# Designing an antibody Fv against the copper chaperone CopZ

This site on CopZ from Desulfotruncus poses a problem of mixed chemistry. Across its helices, strands and loops, acids (E18, D27, E72, D79, D83) mingle with bases (K20, R69) and hydrophobic side chains (I64, I77, V80). A binder has to cover the greasy patches while satisfying the charges beside them.

Target sequence: MSEYNHMGVPVVKSVLFEVKGMNTPEDRINVMNAIHKYSGVLFIDVNMHEEKVKVDYDPNNITIGDMCRYIESENYIVDVLSDS

Starting Fv: VH: EVQLQQSGAELVRPGASVKLSCTASGFTITDASMHWVKQRPEQGLEWIGRIVPKRNYIEYDPSFQGKATITADTSSNTAYLELSSLTSEDTAVYYCTRTEAGGEAPMDYWGQGTSVTVSS VL: DIQMTQSPASLSASVGETVTITCRASGNIYDNLAWYQQKQGKSPQLLVYNADDLEDGVPSRFSGSGSGTQYSLKINSLQPEDFGSYYCQHYLGRRSWTFGGGTKLEVK

Structure prediction before any mutation:
Amino acid sequence: MSEYNHMGVPVVKSVLFEVKGMNTPEDRINVMNAIHKYSGVLFIDVNMHEEKVKVDYDPNNITIGDMCRYIESENYIVDVLSDS
Amino acid sequence: EVQLQQSGAELVRPGASVKLSCTASGFTITDASMHWVKQRPEQGLEWIGRIVPKRNYIEYDPSFQGKATITADTSSNTAYLELSSLTSEDTAVYYCTRTEAGGEAPMDYWGQGTSVTVSS
Amino acid sequence: DIQMTQSPASLSASVGETVTITCRASGNIYDNLAWYQQKQGKSPQLLVYNADDLEDGVPSRFSGSGSGTQYSLKINSLQPEDFGSYYCQHYLGRRSWTFGGGTKLEVK
Repeated sequence: MSEYNHMGVPVVKSVLFEVKGMNTPEDRINVMNAIHKYSGVLFIDVNMHEEKVKVDYDPNNITIGDMCRYIESENYIVDVLSDS
Repeated sequence: EVQLQQSGAELVRPGASVKLSCTASGFTITDASMHWVKQRPEQGLEWIGRIVPKRNYIEYDPSFQGKATITADTSSNTAYLELSSLTSEDTAVYYCTRTEAGGEAPMDYWGQGTSVTVSS
Repeated sequence: DIQMTQSPASLSASVGETVTITCRASGNIYDNLAWYQQKQGKSPQLLVYNADDLEDGVPSRFSGSGSGTQYSLKINSLQPEDFGSYYCQHYLGRRSWTFGGGTKLEVK
């Protein structure tokens, strides 16, 4: 289903992941690359200390389930903490 | 070509412990997540837990905390399940299975199962 | 943690019939759902993953559907080899990867 607001602008949604296994700067890069590999990701904020990743995305192009599976394909442990 | 070979059947006494093994071929367990699943006679499947060797991460279903211990030996490409303080409720077939590439994926290959019988 | 409620627990059907098995998750699992078939005395085998993706080698008469908390497995035109047990399973995050209670599909 396509989501647009009344101005014809795509609706941006947010998700907050817990991502375990990010211990090095290379892990930050790996996680960002896994999420960004596909269209629909608008912004990623990685907090290595808190083990959290916030993603703003276009739900017409990518789903939360897709993002979980992409991150876990790089052998990180992912959980969904909240979504909008 | 992918295979999970489990150790043989066990007949054990209540209160004892048993350690089951699952040796992988056709892939390296550090590239996967290894899971254990219990099936009591004429019953459904129960997820016990998983190990993600690459991350040294182990997770258990709460009902198996204190009962099950999952480990892996990457040099022998083998995952293990140890069951402690055995009772008749532990009589079951135990499957090992994998998920490809670290986690949120289906269990695409299963071992043949190991029968554990706890008899008094 | 997520509980999986699978129904029916048992089902009798004839060869050629179409059947549907359902699973409800106690919370959103974001299509992280698989269906397995287990024939008596054998290990489970993957049929469907990510809710609606068919595993290679599985006949096209099997199909999965659903989203959020409601999922279904449909078997069109049952064949003799389709009788056995079926299980759904979620695989979301750090929330015990629980199975549904199972559905035993028997010949009528």

All structures and binding outcomes here are computed, and none has been tested by experiment.

Numbering runs sequentially along each chain. Binder residues are labelled heavy or light, and unlabelled residues belong to the target. Each trial mutates the parent, meaning the best design so far, and is compared with it.

## Trial 1: heavy A101V and light G93I

Heavy A101, in CDR-H3, rests against S73, and light G93, in CDR-L3, grazes V78 and D79. With both mutations, the predicted verdict is severe impairment, and the parent stays. The variant cannot be placed reliably on the target. Either branched side chain may crowd a tight spot.

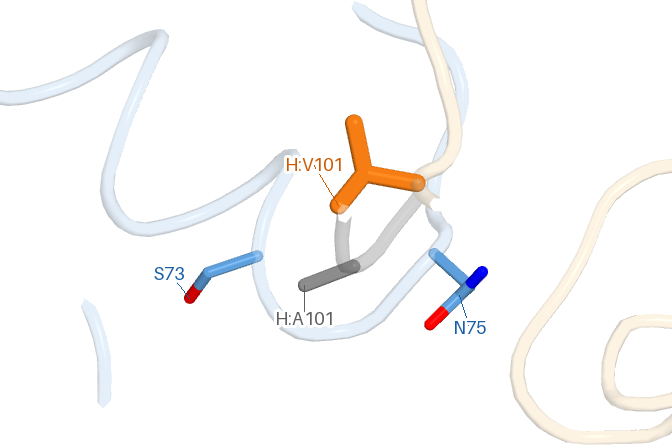
Heavy A101V near S73 and N75, with the old side chain gray, the new one orange and target residues blue. Each close-up shows one of several predicted models, with close polar atoms joined by dashes; a bond that most other predictions lack is treated as absent in the text.

## Trial 2: heavy G102L

Heavy G102 hydrogen-bonds to N75 through its backbone. The leucine variant is predicted to bind worse and is dropped. No dependable binding mode emerges. CDR-H3 may need glycine's small size or backbone freedom here.

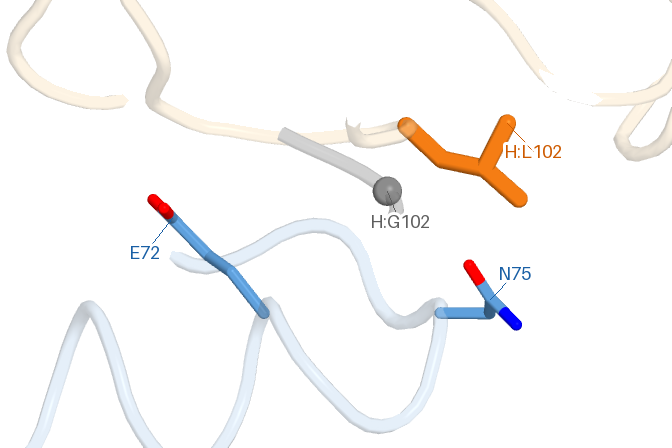
Heavy G102L with target E72 and N75.

## Trial 3: heavy R50Y and G102N

Heavy R50, in CDR-H2, brushes E72 and I77, while heavy G102 has its backbone bond to N75. The model suggests that the pair lowers affinity, so neither is kept. Placement is again uncertain. This fits a preference for glycine, although losing the arginine near E72 could also be responsible.

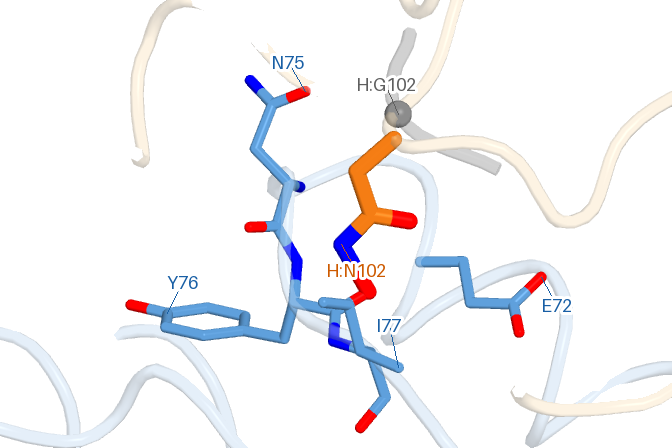
Heavy G102N with target E72, N75, Y76 and I77.

## Trial 4: heavy R55L and light R95Y

Heavy R55 forms a salt bridge with D27, bonds to the backbone of E74 and N75, and lies against N75 and Y76. Light R95 pairs with D79 and bonds to the V80 backbone. With both replaced, the complex is expected to be less stable, and the parent stands. The model finds no convincing arrangement, plausibly because neither replacement can supply arginine's charge or its spread of hydrogen bonds.

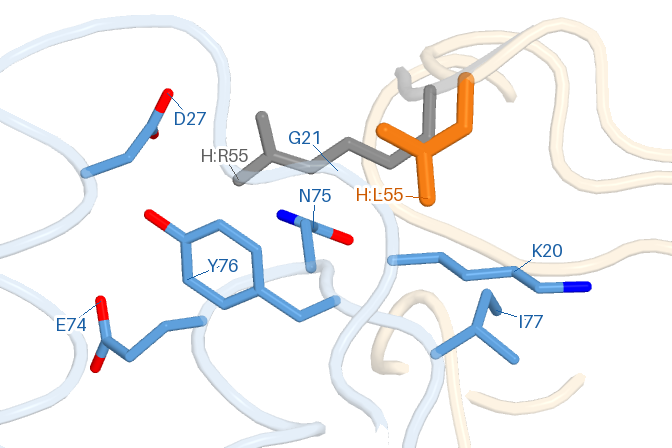
Heavy R55L with target D27 and the stretch from E74 to I77.

## Trial 5: heavy A101S and light R94S

Heavy A101 touches S73. Light R94 makes a salt bridge with E18 but lies against I77 and the like-charged K20. Predicted affinity increases, and this variant becomes the parent.

Heavy S101 hydrogen-bonds to N75, and light S94 bonds to D79 through both side chain and backbone. Heavy G102 trades its bond to N75 for one to the S73 backbone, among other nearby shifts. Relief of repulsion from K20 may outweigh the lost salt bridge, but the serines' contributions cannot be separated.

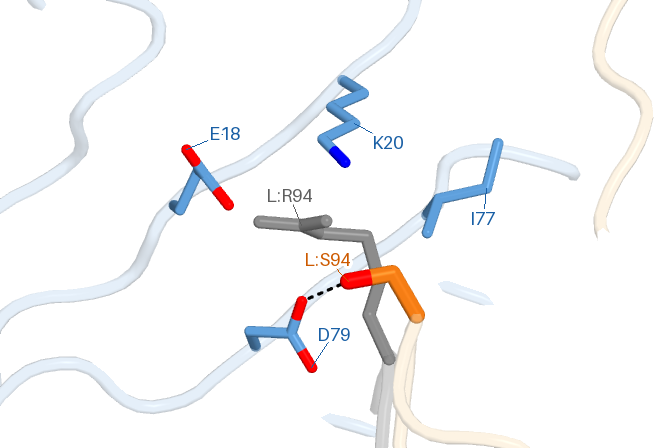
Light R94S with target E18, K20, I77 and D79.

## Trial 6: heavy A105Y and light N32L

Heavy A105 has no steady target contact, and light N32, in CDR-L1, touches R69. With these mutations, binding is predicted to improve, and both carry forward.

Light L32 lies against C68 and R69, where leucine probably suits the cysteine and the arginine's aliphatic stem. Heavy Y105 makes no lasting contact. Heavy R50 gains a salt bridge with E72, while light-chain hydrogen bonds to R69 and E72 disappear. Either mutation could drive the gain.

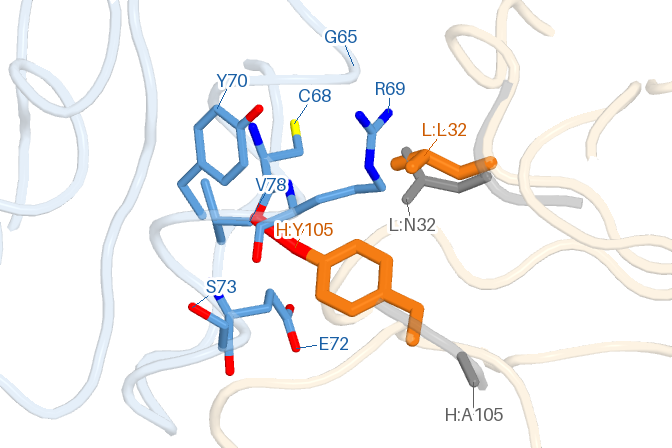
Light N32L and heavy A105Y near target C68, R69, E72 and S73.

## Trial 7: light Y30E and L32F

Light Y30 lies against I64, V80 and D83 and hydrogen-bonds to D83. Light L32 covers C68 and R69. The double variant binds far worse in the prediction and is discarded. It has no trustworthy placement. Glutamate would bring negative charge to a hydrophobic patch beside an acid, and phenylalanine may be too bulky against the helix.

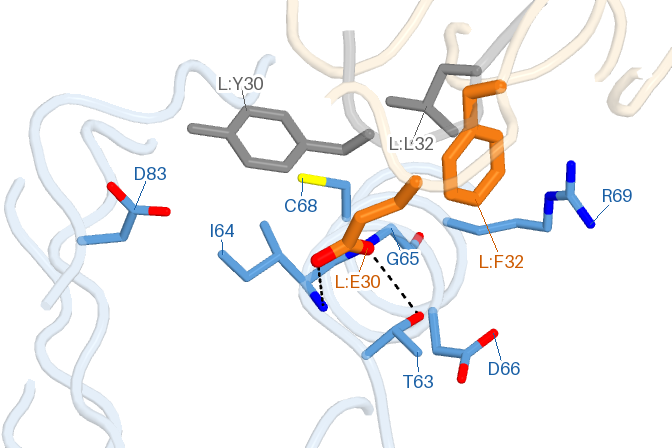
Light Y30E and L32F near target I64, C68, R69 and D83.

## Trial 8: heavy Y105D

Heavy Y105 has no persistent contact with the target. The model suggests that aspartate leaves affinity far lower, so tyrosine stays. Heavy D105 makes no steady contact either, and heavy G103 and E104 actually gain backbone bonds to E72. The contacts do not explain the loss. Added negative charge near E72, or a change in loop support, might.

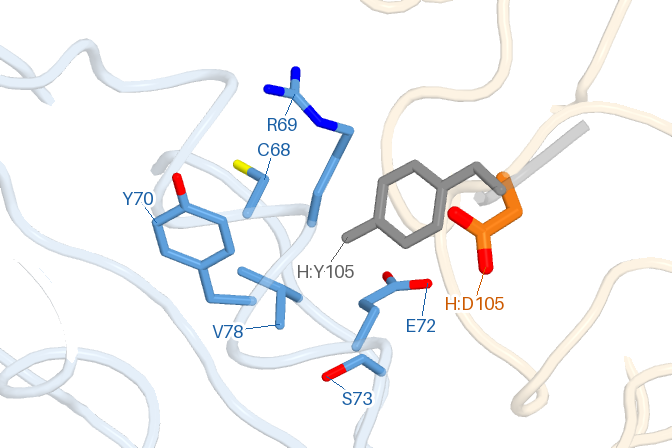
Heavy Y105D with target R69, E72 and S73.

## Trial 9: heavy S101V and Y105A

Heavy S101 bonds to N75, while heavy Y105 has no regular target partner. Assuming both mutations, the modelled complex is less stable, and the parent is retained. Heavy V101 only skims S73 and has no hydroxyl to offer N75, and heavy A105 makes no steady contact. The lost bond is a plausible cause, as is the missing tyrosine bulk.

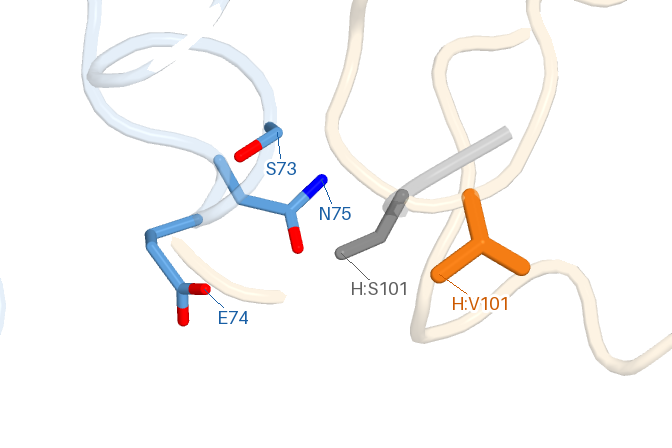
Heavy S101V with target S73, E74 and N75.

## Trial 10: light Y30L and R95K

Light Y30 spans I64, V80 and D83, and light R95 engages D79 and the V80 backbone. Computed affinity falls sharply, so both mutations are rejected. The model cannot settle on a complex. These conservative swaps may give up too much, since leucine lacks the hydroxyl that reaches D83 and lysine lacks arginine's branching hydrogen-bond geometry.

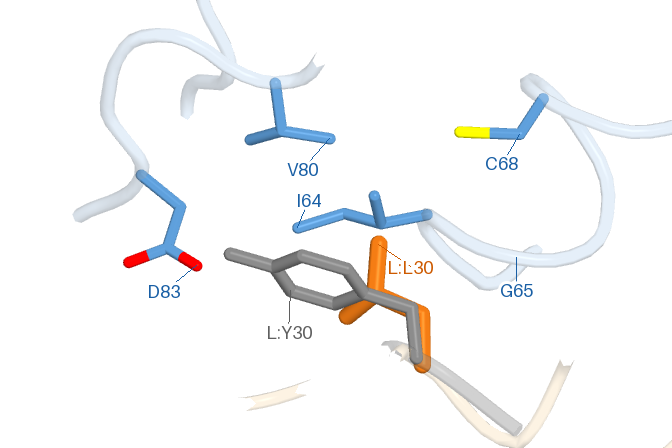
Light Y30L, overlaid on the parent's pose, with target I64, V80 and D83.

## Trial 11: light S94N

In the present parent, light S94 only grazes E18, K20 and the strand from I77 to D79. With asparagine, the predicted verdict is impairment, and serine stays. Light N94 hydrogen-bonds to E18 and leans on D79, so the added contacts do not account for the result. The position may simply favor a smaller side chain.

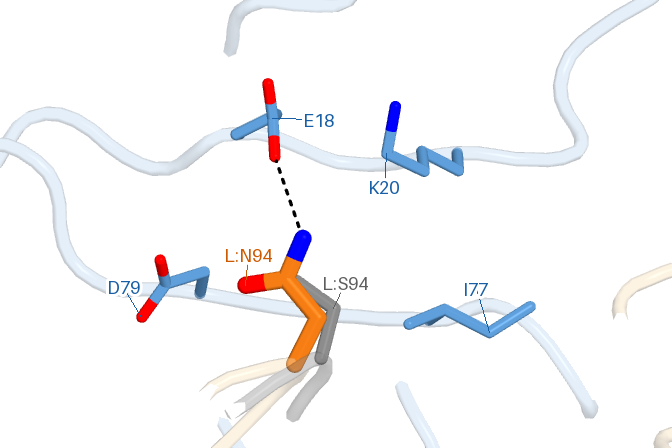
Light S94N with target E18, K20, I77 and D79.

## Trial 12: heavy A32T and light Y30M

Heavy A32, in CDR-H1, just reaches N75, and light Y30 holds I64, V80 and D83. This variant is predicted to bind far worse and is set aside.

The Fv shifts on the target. Heavy T32 still only brushes N75, light M30 has no steady contact, and the bridge from heavy R50 to E72 breaks. Every variant lacking light Y30 has fared badly, which suggests an anchor, though each carries a second mutation.

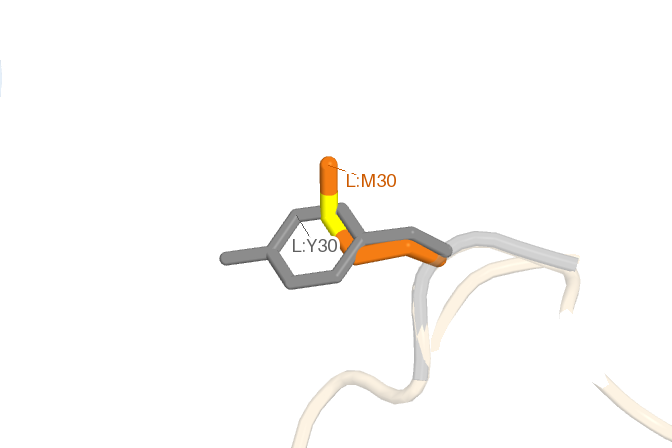
Light Y30M, with the parent overlaid on the new pose and no target residue close enough to draw.

## Trial 13: heavy E100N

Heavy E100 sits in CDR-H3 without a steady target contact. The model suggests that asparagine raises affinity, and the variant becomes the parent. Heavy N100 has no steady contact either, but light S94 gains a backbone-to-backbone hydrogen bond with V78. The effect appears indirect, perhaps through loop shape or less negative charge facing an acid-rich site.

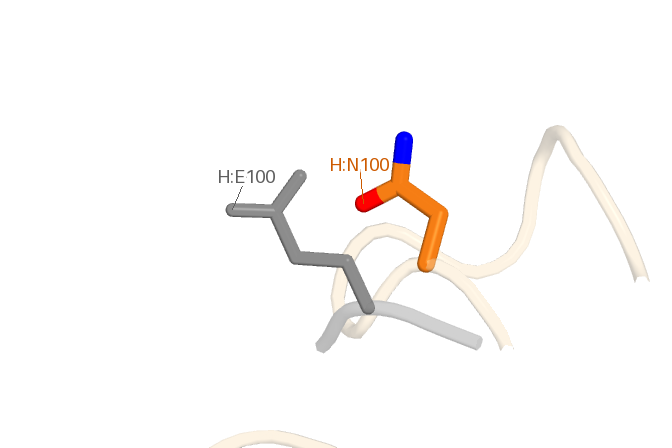
Heavy E100N, with no target residue close enough to draw.

## Trial 14: heavy R55Q and light N50D

Heavy R55 now contacts G21 and the stretch from E74 to I77 while bridging to D27. Light N50, in CDR-L2, rests on R69. With both mutations, the complex is expected to be less stable, and the parent remains.

Light D50 gains a salt bridge with R69. Heavy Q55 keeps G21, I77 and the N75 backbone bond but loses D27, E74 and Y76, and light S94 loses its bond to V78. The new ion pair probably cannot repay the arginine's network.

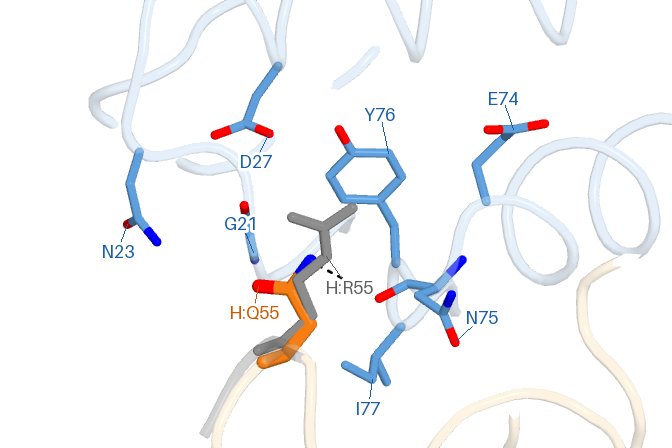
Heavy R55Q with target G21, D27, E74, N75, Y76 and I77.

## Trial 15: light L32N and S94R

Both mutations restore starting residues. Light L32 lies along G65, C68 and R69, and light S94 bonds to V78 backbone to backbone. Predicted affinity decreases, so neither is adopted.

Light N32 bonds to R69 but gives up the helix packing. Light R94 keeps the V78 bond and regains the E18 salt bridge, at the price of sitting beside K20 again. Lost packing, renewed repulsion or both could be responsible.

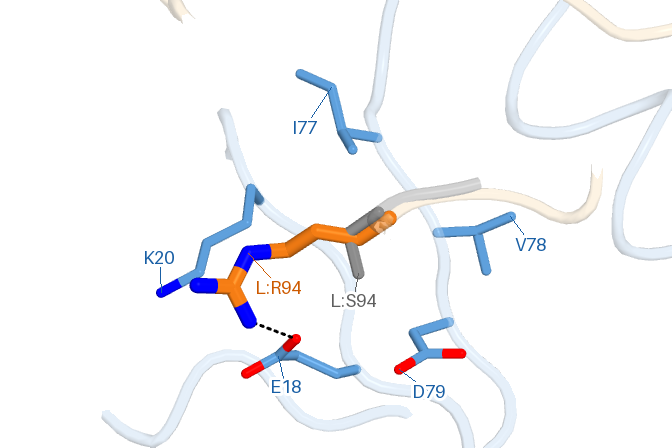
Light S94R with target E18, K20, I77, V78 and D79.

## Trial 16: heavy M107L and light E55A

Neither heavy M107, in CDR-H3, nor light E55, in CDR-L2, steadily touches the target. With both replaced, the prediction is essentially no change, and the parent is kept. The new residues also stay out of contact, consistent with positions that matter little to this interface.

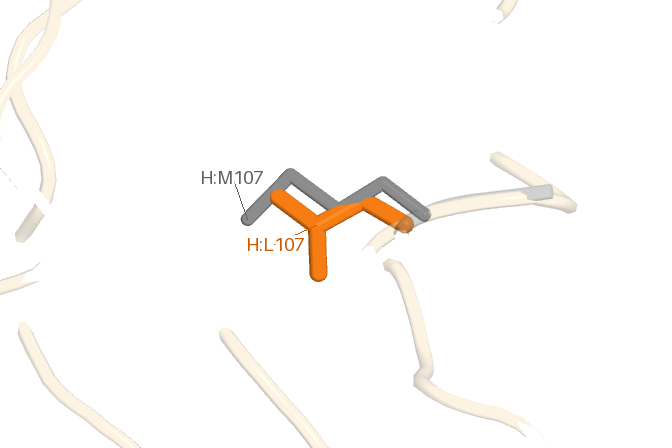
Heavy M107L, with no target residue near enough to show.

## Trial 17: light L32Y

Light L32 sits against G65, C68 and R69. The tyrosine variant is predicted to bind far worse, so leucine stays.

Light Y32 touches C68, R69 and E72, and hydrogen-bonds to E72 and the R69 backbone. Despite other new bonds nearby, heavy R50 loses its bridge to E72, and heavy R55 loses I77 and the N75 backbone bond. The ring likely disturbs the fit and competes for E72. Excess bulk would also fit the phenylalanine result in trial 7.

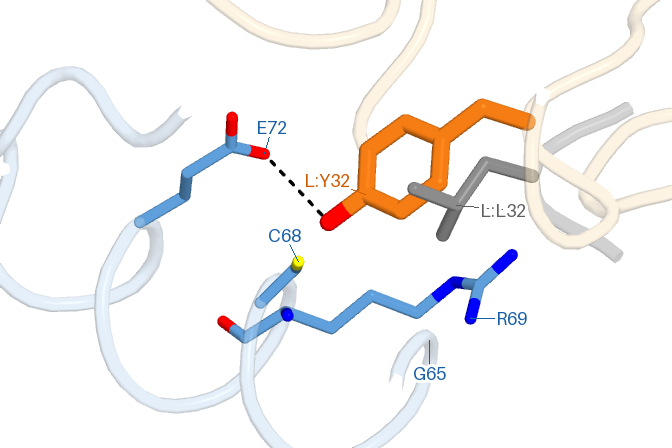
Light L32Y with target G65, C68, R69 and E72.

## Trial 18: light E55A and S94Y

Light E55 has no steady target contact, and light S94 has its backbone bond to V78. The model suggests that this pair lowers affinity, and the parent stands.

Light A55 remains out of contact. Light Y94 keeps the V78 bond, hydrogen-bonds to E18 and spreads over K20, I77 and D79. Light E55A appeared harmless in trial 16, so tyrosine is the likelier cause. The richer contacts do not explain the loss, but a preference for small size fits asparagine and arginine too.

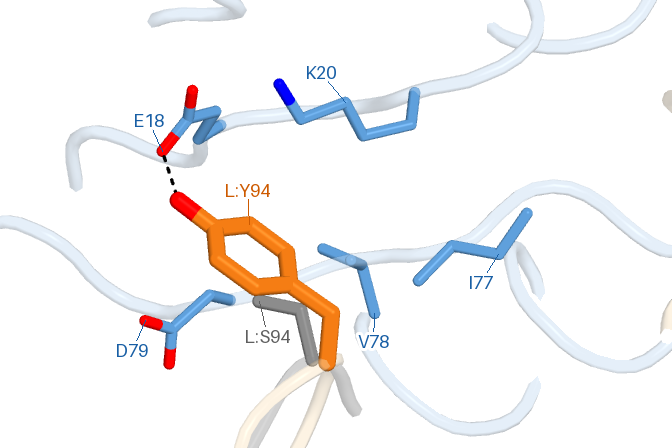
Light S94Y with target E18, K20, I77, V78 and D79.

## The resulting design

The best design is the one from trial 13, carrying heavy E100N, A101S and A105Y with light N32L and R94S. It is predicted to bind far better than the starting Fv, and its interface is modelled with confidence.

Final Fv: VH: EVQLQQSGAELVRPGASVKLSCTASGFTITDASMHWVKQRPEQGLEWIGRIVPKRNYIEYDPSFQGKATITADTSSNTAYLELSSLTSEDTAVYYCTRTNSGGEYPMDYWGQGTSVTVSS VL: DIQMTQSPASLSASVGETVTITCRASGNIYDLLAWYQQKQGKSPQLLVYNADDLEDGVPSRFSGSGSGTQYSLKINSLQPEDFGSYYCQHYLGSRSWTFGGGTKLEVK

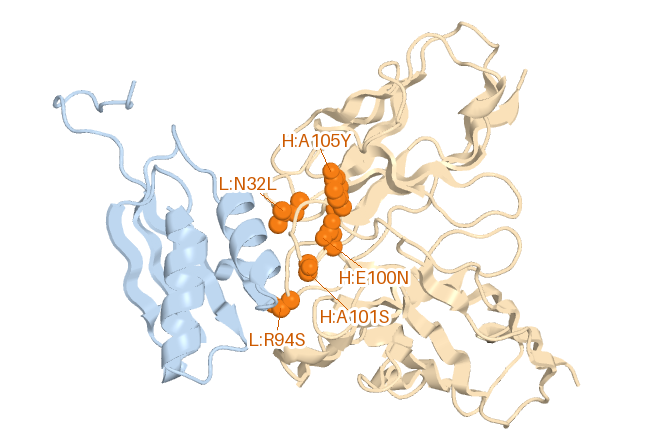
The final complex, with the target pale blue, the binder pale orange and mutated side chains as orange spheres.

## What this target wants

The predictions favor arginines that meet the target's acids: heavy R55 at D27 and the backbone around N75, heavy R50 at E72, and light R95 at D79 and the V80 backbone. They also favor tyrosine at light 30, covering I64 and V80 while bonding to D83. These residues were only ever replaced alongside another mutation, so their individual importance is inferred. Heavy V52, K54 and Y57 and light N50 add packing against N75, K20, I77 and R69.

Light 32 does best with a medium aliphatic side chain against the helix at C68 and R69, and light 94 with a small serine beside the V78 strand. In CDR-H3, the favored residues are asparagine at heavy 100, serine at 101, glycine at 102 and tyrosine at 105, although none holds a steady target contact in the final model.

The predictions argue against acids at heavy 100 and 105, aromatic rings at light 32, and added bulk at heavy 102 or light 94, especially positive charge beside K20. Extra contacts alone are a poor guide here, since several variants gain hydrogen bonds yet are predicted to bind worse.